# Design review: a nanobody against an aldehyde-activating protein

Target, the aldehyde-activating protein from Hydrogenophaga: MKSFTGGCLCGAIRYEITAEAGPSRICWCRDCQKISSNGTVNVIFPSDAIQITGAPGQHEKTADSGNTVTRRFCPSCGSQLFSDSSGRPGLTVVRVGTLDEPSAVRPTTNIWVASAPSWACVDPSLEQFEGAPVVAPQPKT

Starting nanobody, numbered sequentially along the chain: DVQLVESGGGLVQPGGSLRLSCAASESLPSNALIAWYRQGPGEQRELVAVIFSDTYANYADSVKGRFTISRDNAKNMVYLLMSNLRPEDTAVYYCNREGFGPWGQGTQVTVSS

Predicted structure:
Amino acid sequence: MKSFTGGCLCGAIRYEITAEAGPSRICWCRDCQKISSNGTVNVIFPSDAIQITGAPGQHEKTADSGNTVTRRFCPSCGSQLFSDSSGRPGLTVVRVGTLDEPSAVRPTTNIWVASAPSWACVDPSLEQFEGAPVVAPQPKT
Amino acid sequence: DVQLVESGGGLVQPGGSLRLSCAASESLPSNALIAWYRQGPGEQRELVAVIFSDTYANYADSVKGRFTISRDNAKNMVYLLMSNLRPEDTAVYYCNREGFGPWGQGTQVTVSS
């Protein structure tokens, strides 16, 4: 069983995660750009594996998908820490930059690349999706 | 690229058991998150179980102790063993990578006397 630790810039919010890491992706949707001024580097964990010390603030927004996205942050220093989507109940996204050892996860995919600004450095060696990362059979040609 | 196909559903009496299968068309990385969701009539799709690795799984409270998710990486299969089934477990069951769409056809489980 792996464990991860992290927290906000000021130390008021800390977390411990006792789980294997799920996928790590760089999201370029406009909401992610507004929270990070760039792509946001994320990693997925089961929500109940995350133990949080401190009291994060919350903000909810309806995403383009129709899902409600809740973003949690440190109200003292502003660090973005987590997000949850009504489309992925029981799963929580953690901002990789808030991990104590961010190199412990490696992003493999860029998503929502169609929204990336022209100056963005989107690593061409990673898998890329114009929008959400979907696995779909192609229609018959 | 990876397609996930659900199977193994059927009609079963309360208290019965079924094993659902999720067949992947290609090898999945060991850290790929595979989840079973279900959707009952007029309900939203809800997470039932998720597996990250051979040794780590998480379950919705409503199914803890009754359902077991497992994976066989050599066969590219994920299974959901459902025991002590109840009428409220009646739903279309879907497996999906990370809960994203598009979703497959699913497999119907009906628990009825």

Nothing here was measured; all structures and outcomes are computed predictions.

## 1. V50A in CDR2

Carrying V50A, the modelled complex appeared about as stable as the starting design, which remained the incumbent. The binder's Val50 had only grazed target Leu91, so there was probably little to lose when the smaller alanine made no lasting contact. The pose shifted, separating binder Asp1 from the similarly charged target Glu127.

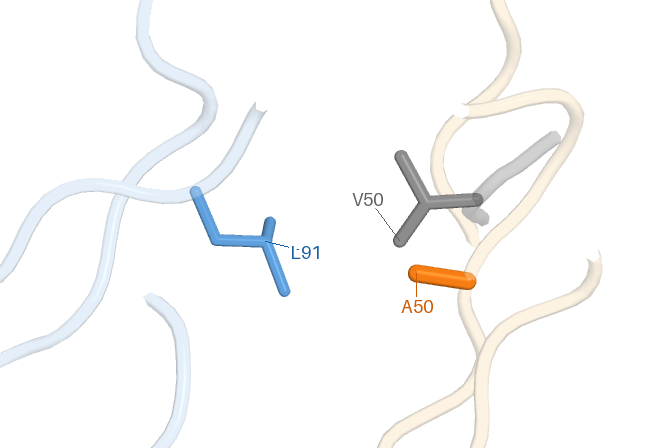
V50A beside target Leu91, with the old side chain gray, the new one orange and the target blue. Each close-up shows one of several predicted models, with close polar atoms joined by dashes; a bond that most other predictions lack is treated as absent in the text.

## 2. V50F in CDR2

For V50F, the prediction was that binding held, and the incumbent stayed. Phenylalanine rested more fully against target Leu91 than valine had, and the pose again shifted. Neither shrinking nor enlarging this hydrophobic side chain mattered much, suggesting a tolerant position.

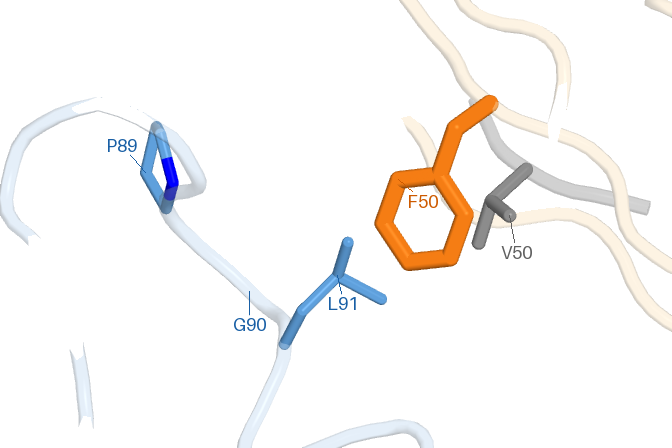
V50F with target Pro89, Gly90 and Leu91.

## 3. E98Y in CDR3

The binder with E98Y was expected to bind less avidly than the incumbent. Its original Glu98 had lain against target Pro23 and formed a salt bridge with target Arg25. Neutral tyrosine cannot supply that charge pairing, a plausible cause of the loss, although its own placement was too uncertain to interpret.

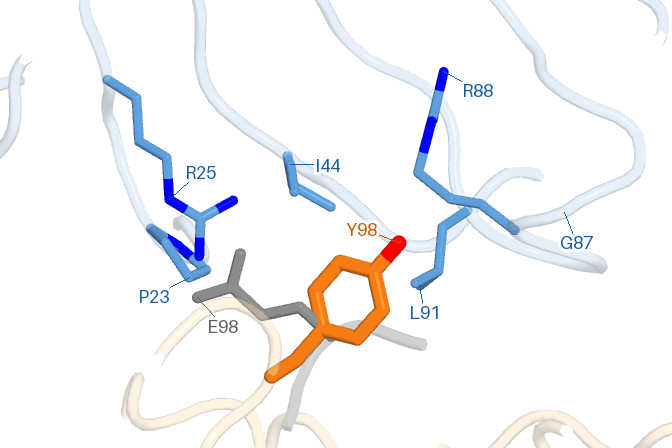
E98Y with target Pro23, Arg25, Ile44 and Arg88.

## 4. L33W in CDR1

After L33W, the binder was predicted to bind tighter, and this variant became the incumbent. Leucine had touched only Leu91 on the target, whereas tryptophan also reached Pro23, Ile44 and Arg88. The broad indole ring probably covered this largely hydrophobic patch better.

The pose moved as well. Binder Tyr37 and Tyr56 gained hydrogen bonds to the backbones of target Pro89 and Glu20, respectively, and binder Leu47 met target Leu91. Binder Phe52 and Tyr56 both lost contact with target Pro46.

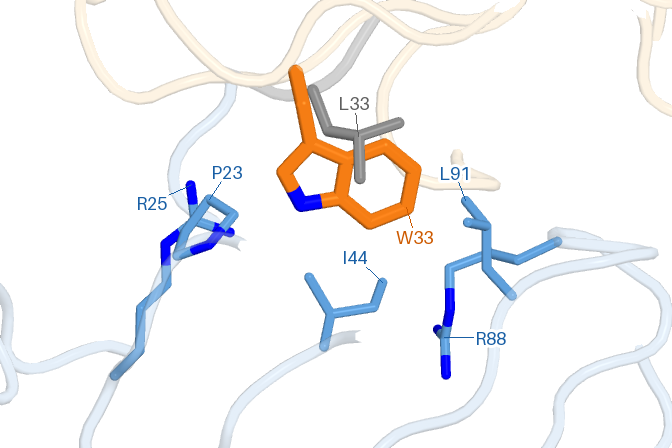
L33W with target Pro23, Ile44, Arg88 and Leu91, the old binder laid onto the new pose.

## 5. Y56R in CDR2

Y56R left the binder's predicted hold on the target looser than the incumbent's. Tyrosine had lain along target Glu20 and Ala21 while hydrogen bonding to the Glu20 backbone. Arginine could not be placed reliably, so the contacts did not establish why it fared worse.

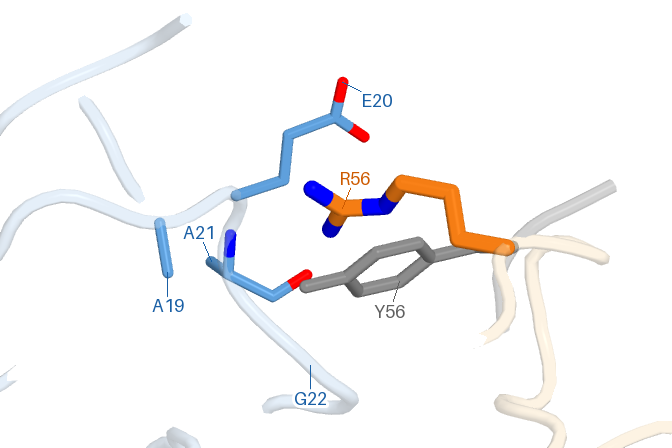
Y56R with target Ala19 through Gly22, the variant laid onto the earlier design's pose.

## 6. G99R in CDR3

With G99R, the modelled complex appeared far less stable than the incumbent. Glycine had sat just within reach of target Asn67, Gly87 and Arg88. No dependable pose emerged for arginine; crowding, repulsion from target Arg88 and the loss of glycine's backbone freedom were all possible causes.

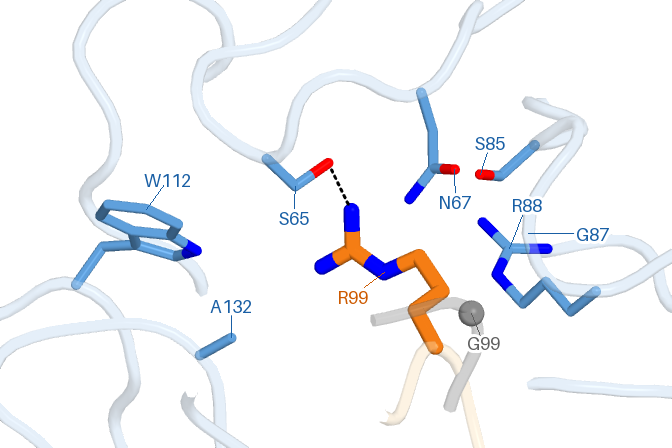
G99R with target Asn67, Gly87, Arg88 and their neighbours.

## 7. N58H in CDR2

In the case of N58H, predicted binding improved greatly, and the swap joined L33W in the incumbent. Histidine kept asparagine's contact with target Pro46 and added a hydrogen bond to target Asp48, while binder Phe52 regained its contact with that proline. The imidazole ring probably suited the site by offering both a flat packing face and a donor that reached the carboxylate.

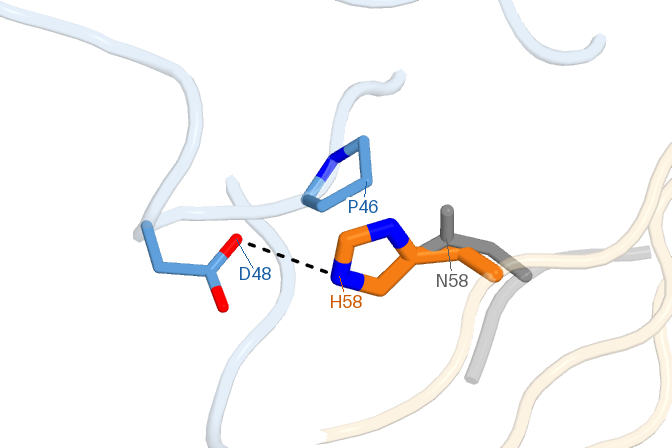
N58H with target Pro46 and Asp48.

## 8. Y56K in CDR2

The binder with Y56K was expected to bind about as avidly as the incumbent, which was retained. Lysine gave up tyrosine's hydrogen bond and only brushed target Glu20 and Ala21, while binder Val2 and Glu26 picked up target Val135. Tyrosine thus seemed dispensable, at least with binder His58 present. Arginine had been tried before that histidine arrived, so the two basic swaps were not directly comparable.

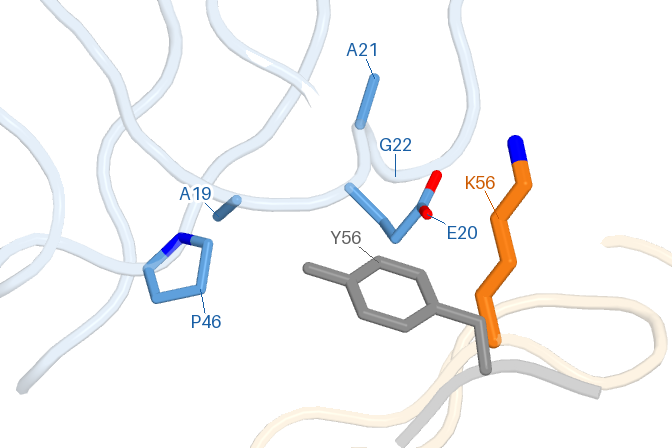
Y56K with target Glu20, Ala21 and Pro46.

## 9. E98L in CDR3

After E98L, the binder was predicted to bind far more loosely than the incumbent. Leucine settled against target Pro23 but forfeited the salt bridge to target Arg25. Elsewhere, binder Trp33 lost target Leu91 and binder Val2 gained target Val135. Both uncharged replacements for the glutamate had now fared worse, pointing to its charge as the feature that mattered.

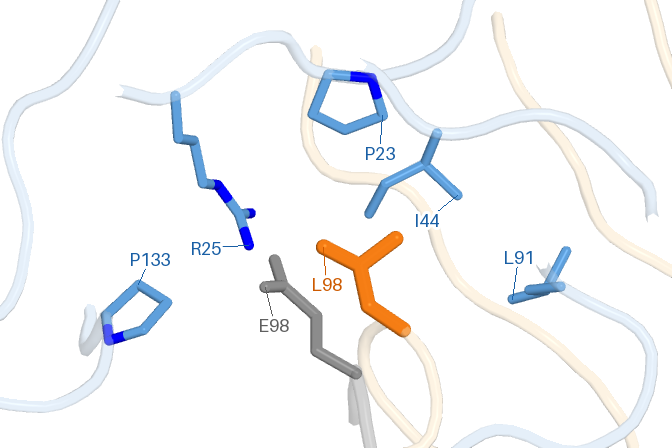
E98L with target Pro23, Arg25 and Leu91.

## 10. N31D in CDR1

N31D left the computed hold on the target tighter, and it was carried forward with L33W/N58H. Aspartate preserved asparagine's backbone hydrogen bond with target Arg25 and added a salt bridge to it, along with a hydrogen bond to target Thr109 and packing against target Pro23.

Adding negative charge with almost no change in size probably suited this basic spot. The gain came even though binder Arg97 now lay near the positive target Arg25 and binder Trp33 lost target Leu91. Binder Val2 also met target Val134.

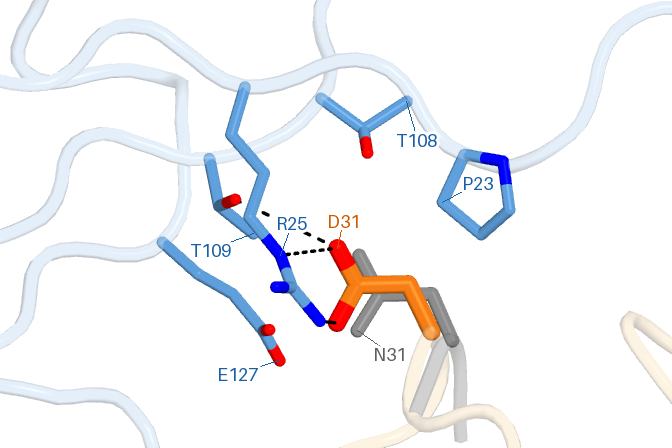
N31D with target Pro23, Arg25 and Thr109.

## 11. F52I in CDR2

Carrying F52I, the modelled complex appeared much less stable than the incumbent. Phenylalanine had covered target Gly22, Pro23, Ile44 and Pro46, whereas the shorter, branched isoleucine merely skimmed target Glu20 through Gly22. The pose shifted, bringing binder Trp33 onto target Gly22, Phe45 and Pro46. Binder Val2, Ser27 and Pro29 lost their respective contacts with target Val134, Ala136 and Phe129, suggesting that the phenyl ring had helped seat the whole nanobody.

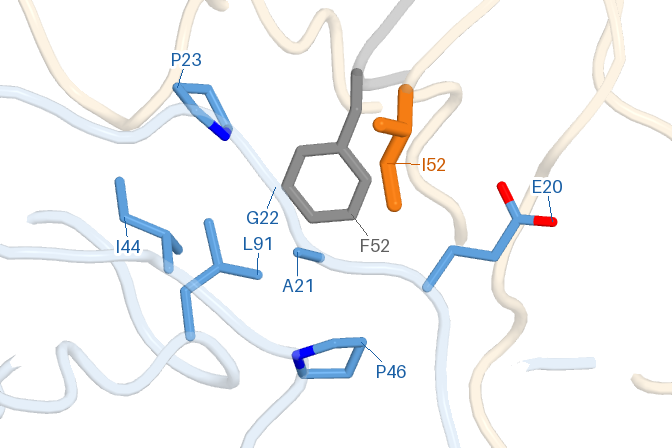
F52I with target Gly22, Pro23, Ile44 and Pro46.

## 12. F52H in CDR2

For F52H, predicted binding worsened sharply relative to the incumbent. Histidine made only glancing contact with target Glu20 and Ala21, and the pose shifted with the same gains and losses elsewhere as for isoleucine. A smaller, polar ring served no better than an aliphatic chain, so the site appeared to need phenylalanine's combination of size, flatness and hydrophobicity.

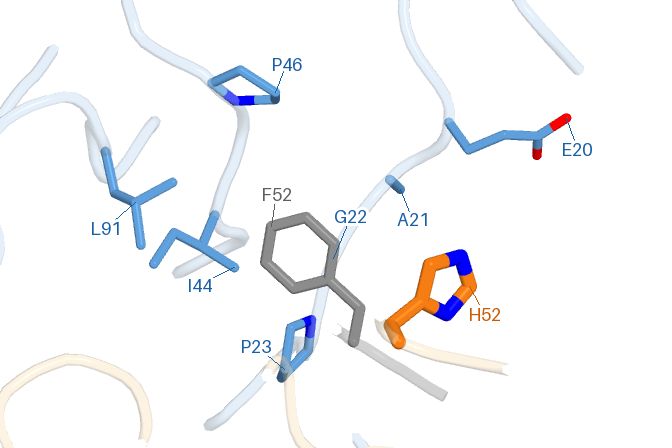
F52H with target Glu20 through Pro23, Ile44 and Pro46.

## 13. R97T in CDR3

The binder with R97T was expected to bind about as avidly as the incumbent, and the swap was not kept. Arginine had hydrogen bonded to the backbones of target Pro133 and Val134, but at the price of sitting near target Arg25. Threonine made no persistent contact, while binder Trp33 regained target Arg88 and Leu91. Relief from repulsion and the recovered packing may have offset the lost bonds.

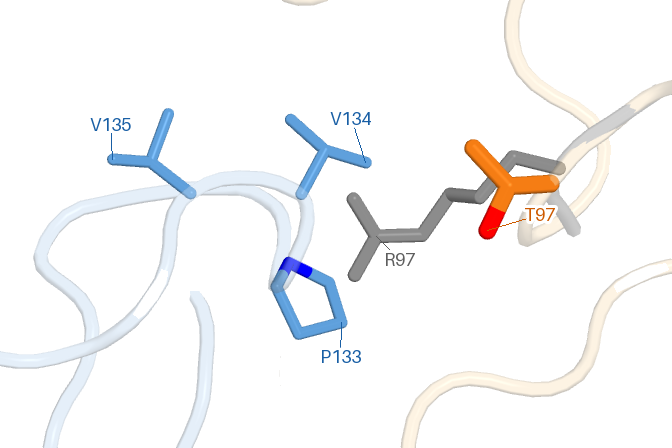
R97T with target Pro133, Val134 and Val135.

## 14. S30L in CDR1

After S30L, the binder was predicted to bind much as before, and the incumbent stood. Neither serine nor leucine engaged the target consistently, so the added hydrophobic surface probably went unused. A new contact between binder Val2 and target Val135 brought no evident benefit.

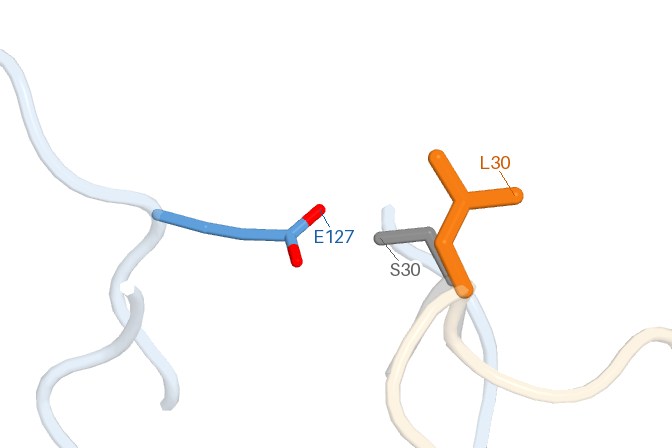
S30L with target Glu127.

## 15. H58Q in CDR2

H58Q left the predicted hold on the target looser than the incumbent's. Glutamine still touched target Pro46 but lacked the hydrogen bond to target Asp48. Binder Phe52 also lost target Pro46, and binder Phe100 lost target Ala132. The longer amide thus resembled the original asparagine, supporting a specific role for histidine's ring.

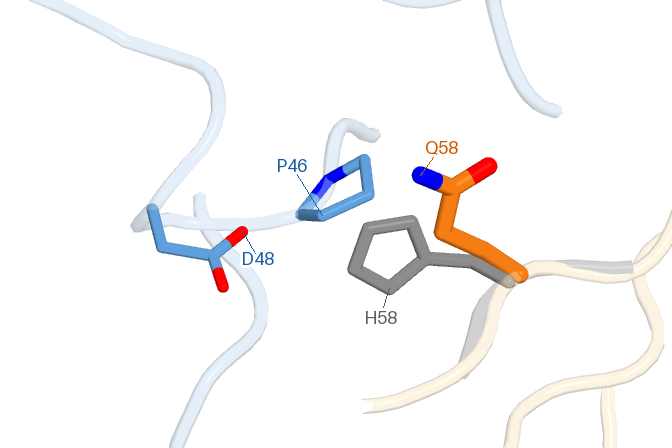
H58Q with target Pro46 and Asp48.

## The best design

The best design carried N31D/L33W/N58H and was predicted to bind far better than the start, with a confidently modelled interface.

Final sequence: DVQLVESGGGLVQPGGSLRLSCAASESLPSDAWIAWYRQGPGEQRELVAVIFSDTYAHYADSVKGRFTISRDNAKNMVYLLMSNLRPEDTAVYYCNREGFGPWGQGTQVTVSS

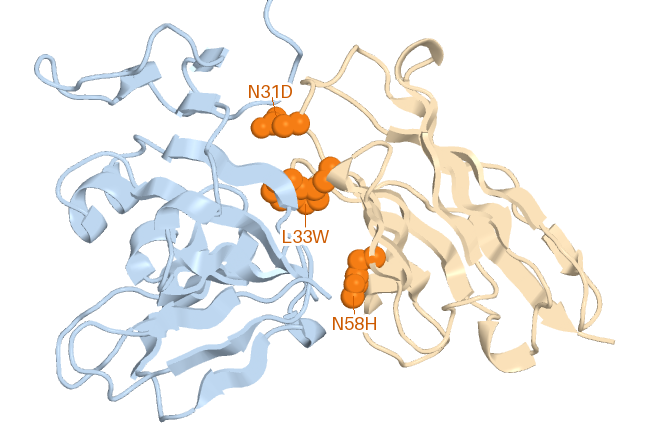
The final complex, with the target pale blue, the binder pale orange and the N31D/L33W/N58H side chains as orange spheres.

## What this target wants from a binder

The predictions favored large aromatic side chains over the target's Pro23, Ile44 and Pro46 patch, supplied by binder Trp33 and Phe52. They also favored acids at binder Asp31 and Glu98, both paired with target Arg25, and histidine at binder position 58 to span target Pro46 and Asp48.

Around this core, binder Ser27, Pro29 and Phe100 lined the target's Ala132 to Ala136 loop, while framework Tyr37 and Leu47 met the target's Pro89 to Leu91 stretch. These positions were never swapped, so their preferences remained unknown. Binder positions 30, 50 and 97 tolerated the swaps tried without improving, and position 56 accepted lysine.

For the binder, the predictions argued against removing the charge at 98, putting a smaller or more polar side chain at 52, returning to an amide at 58, and introducing arginine at 56 or especially 99.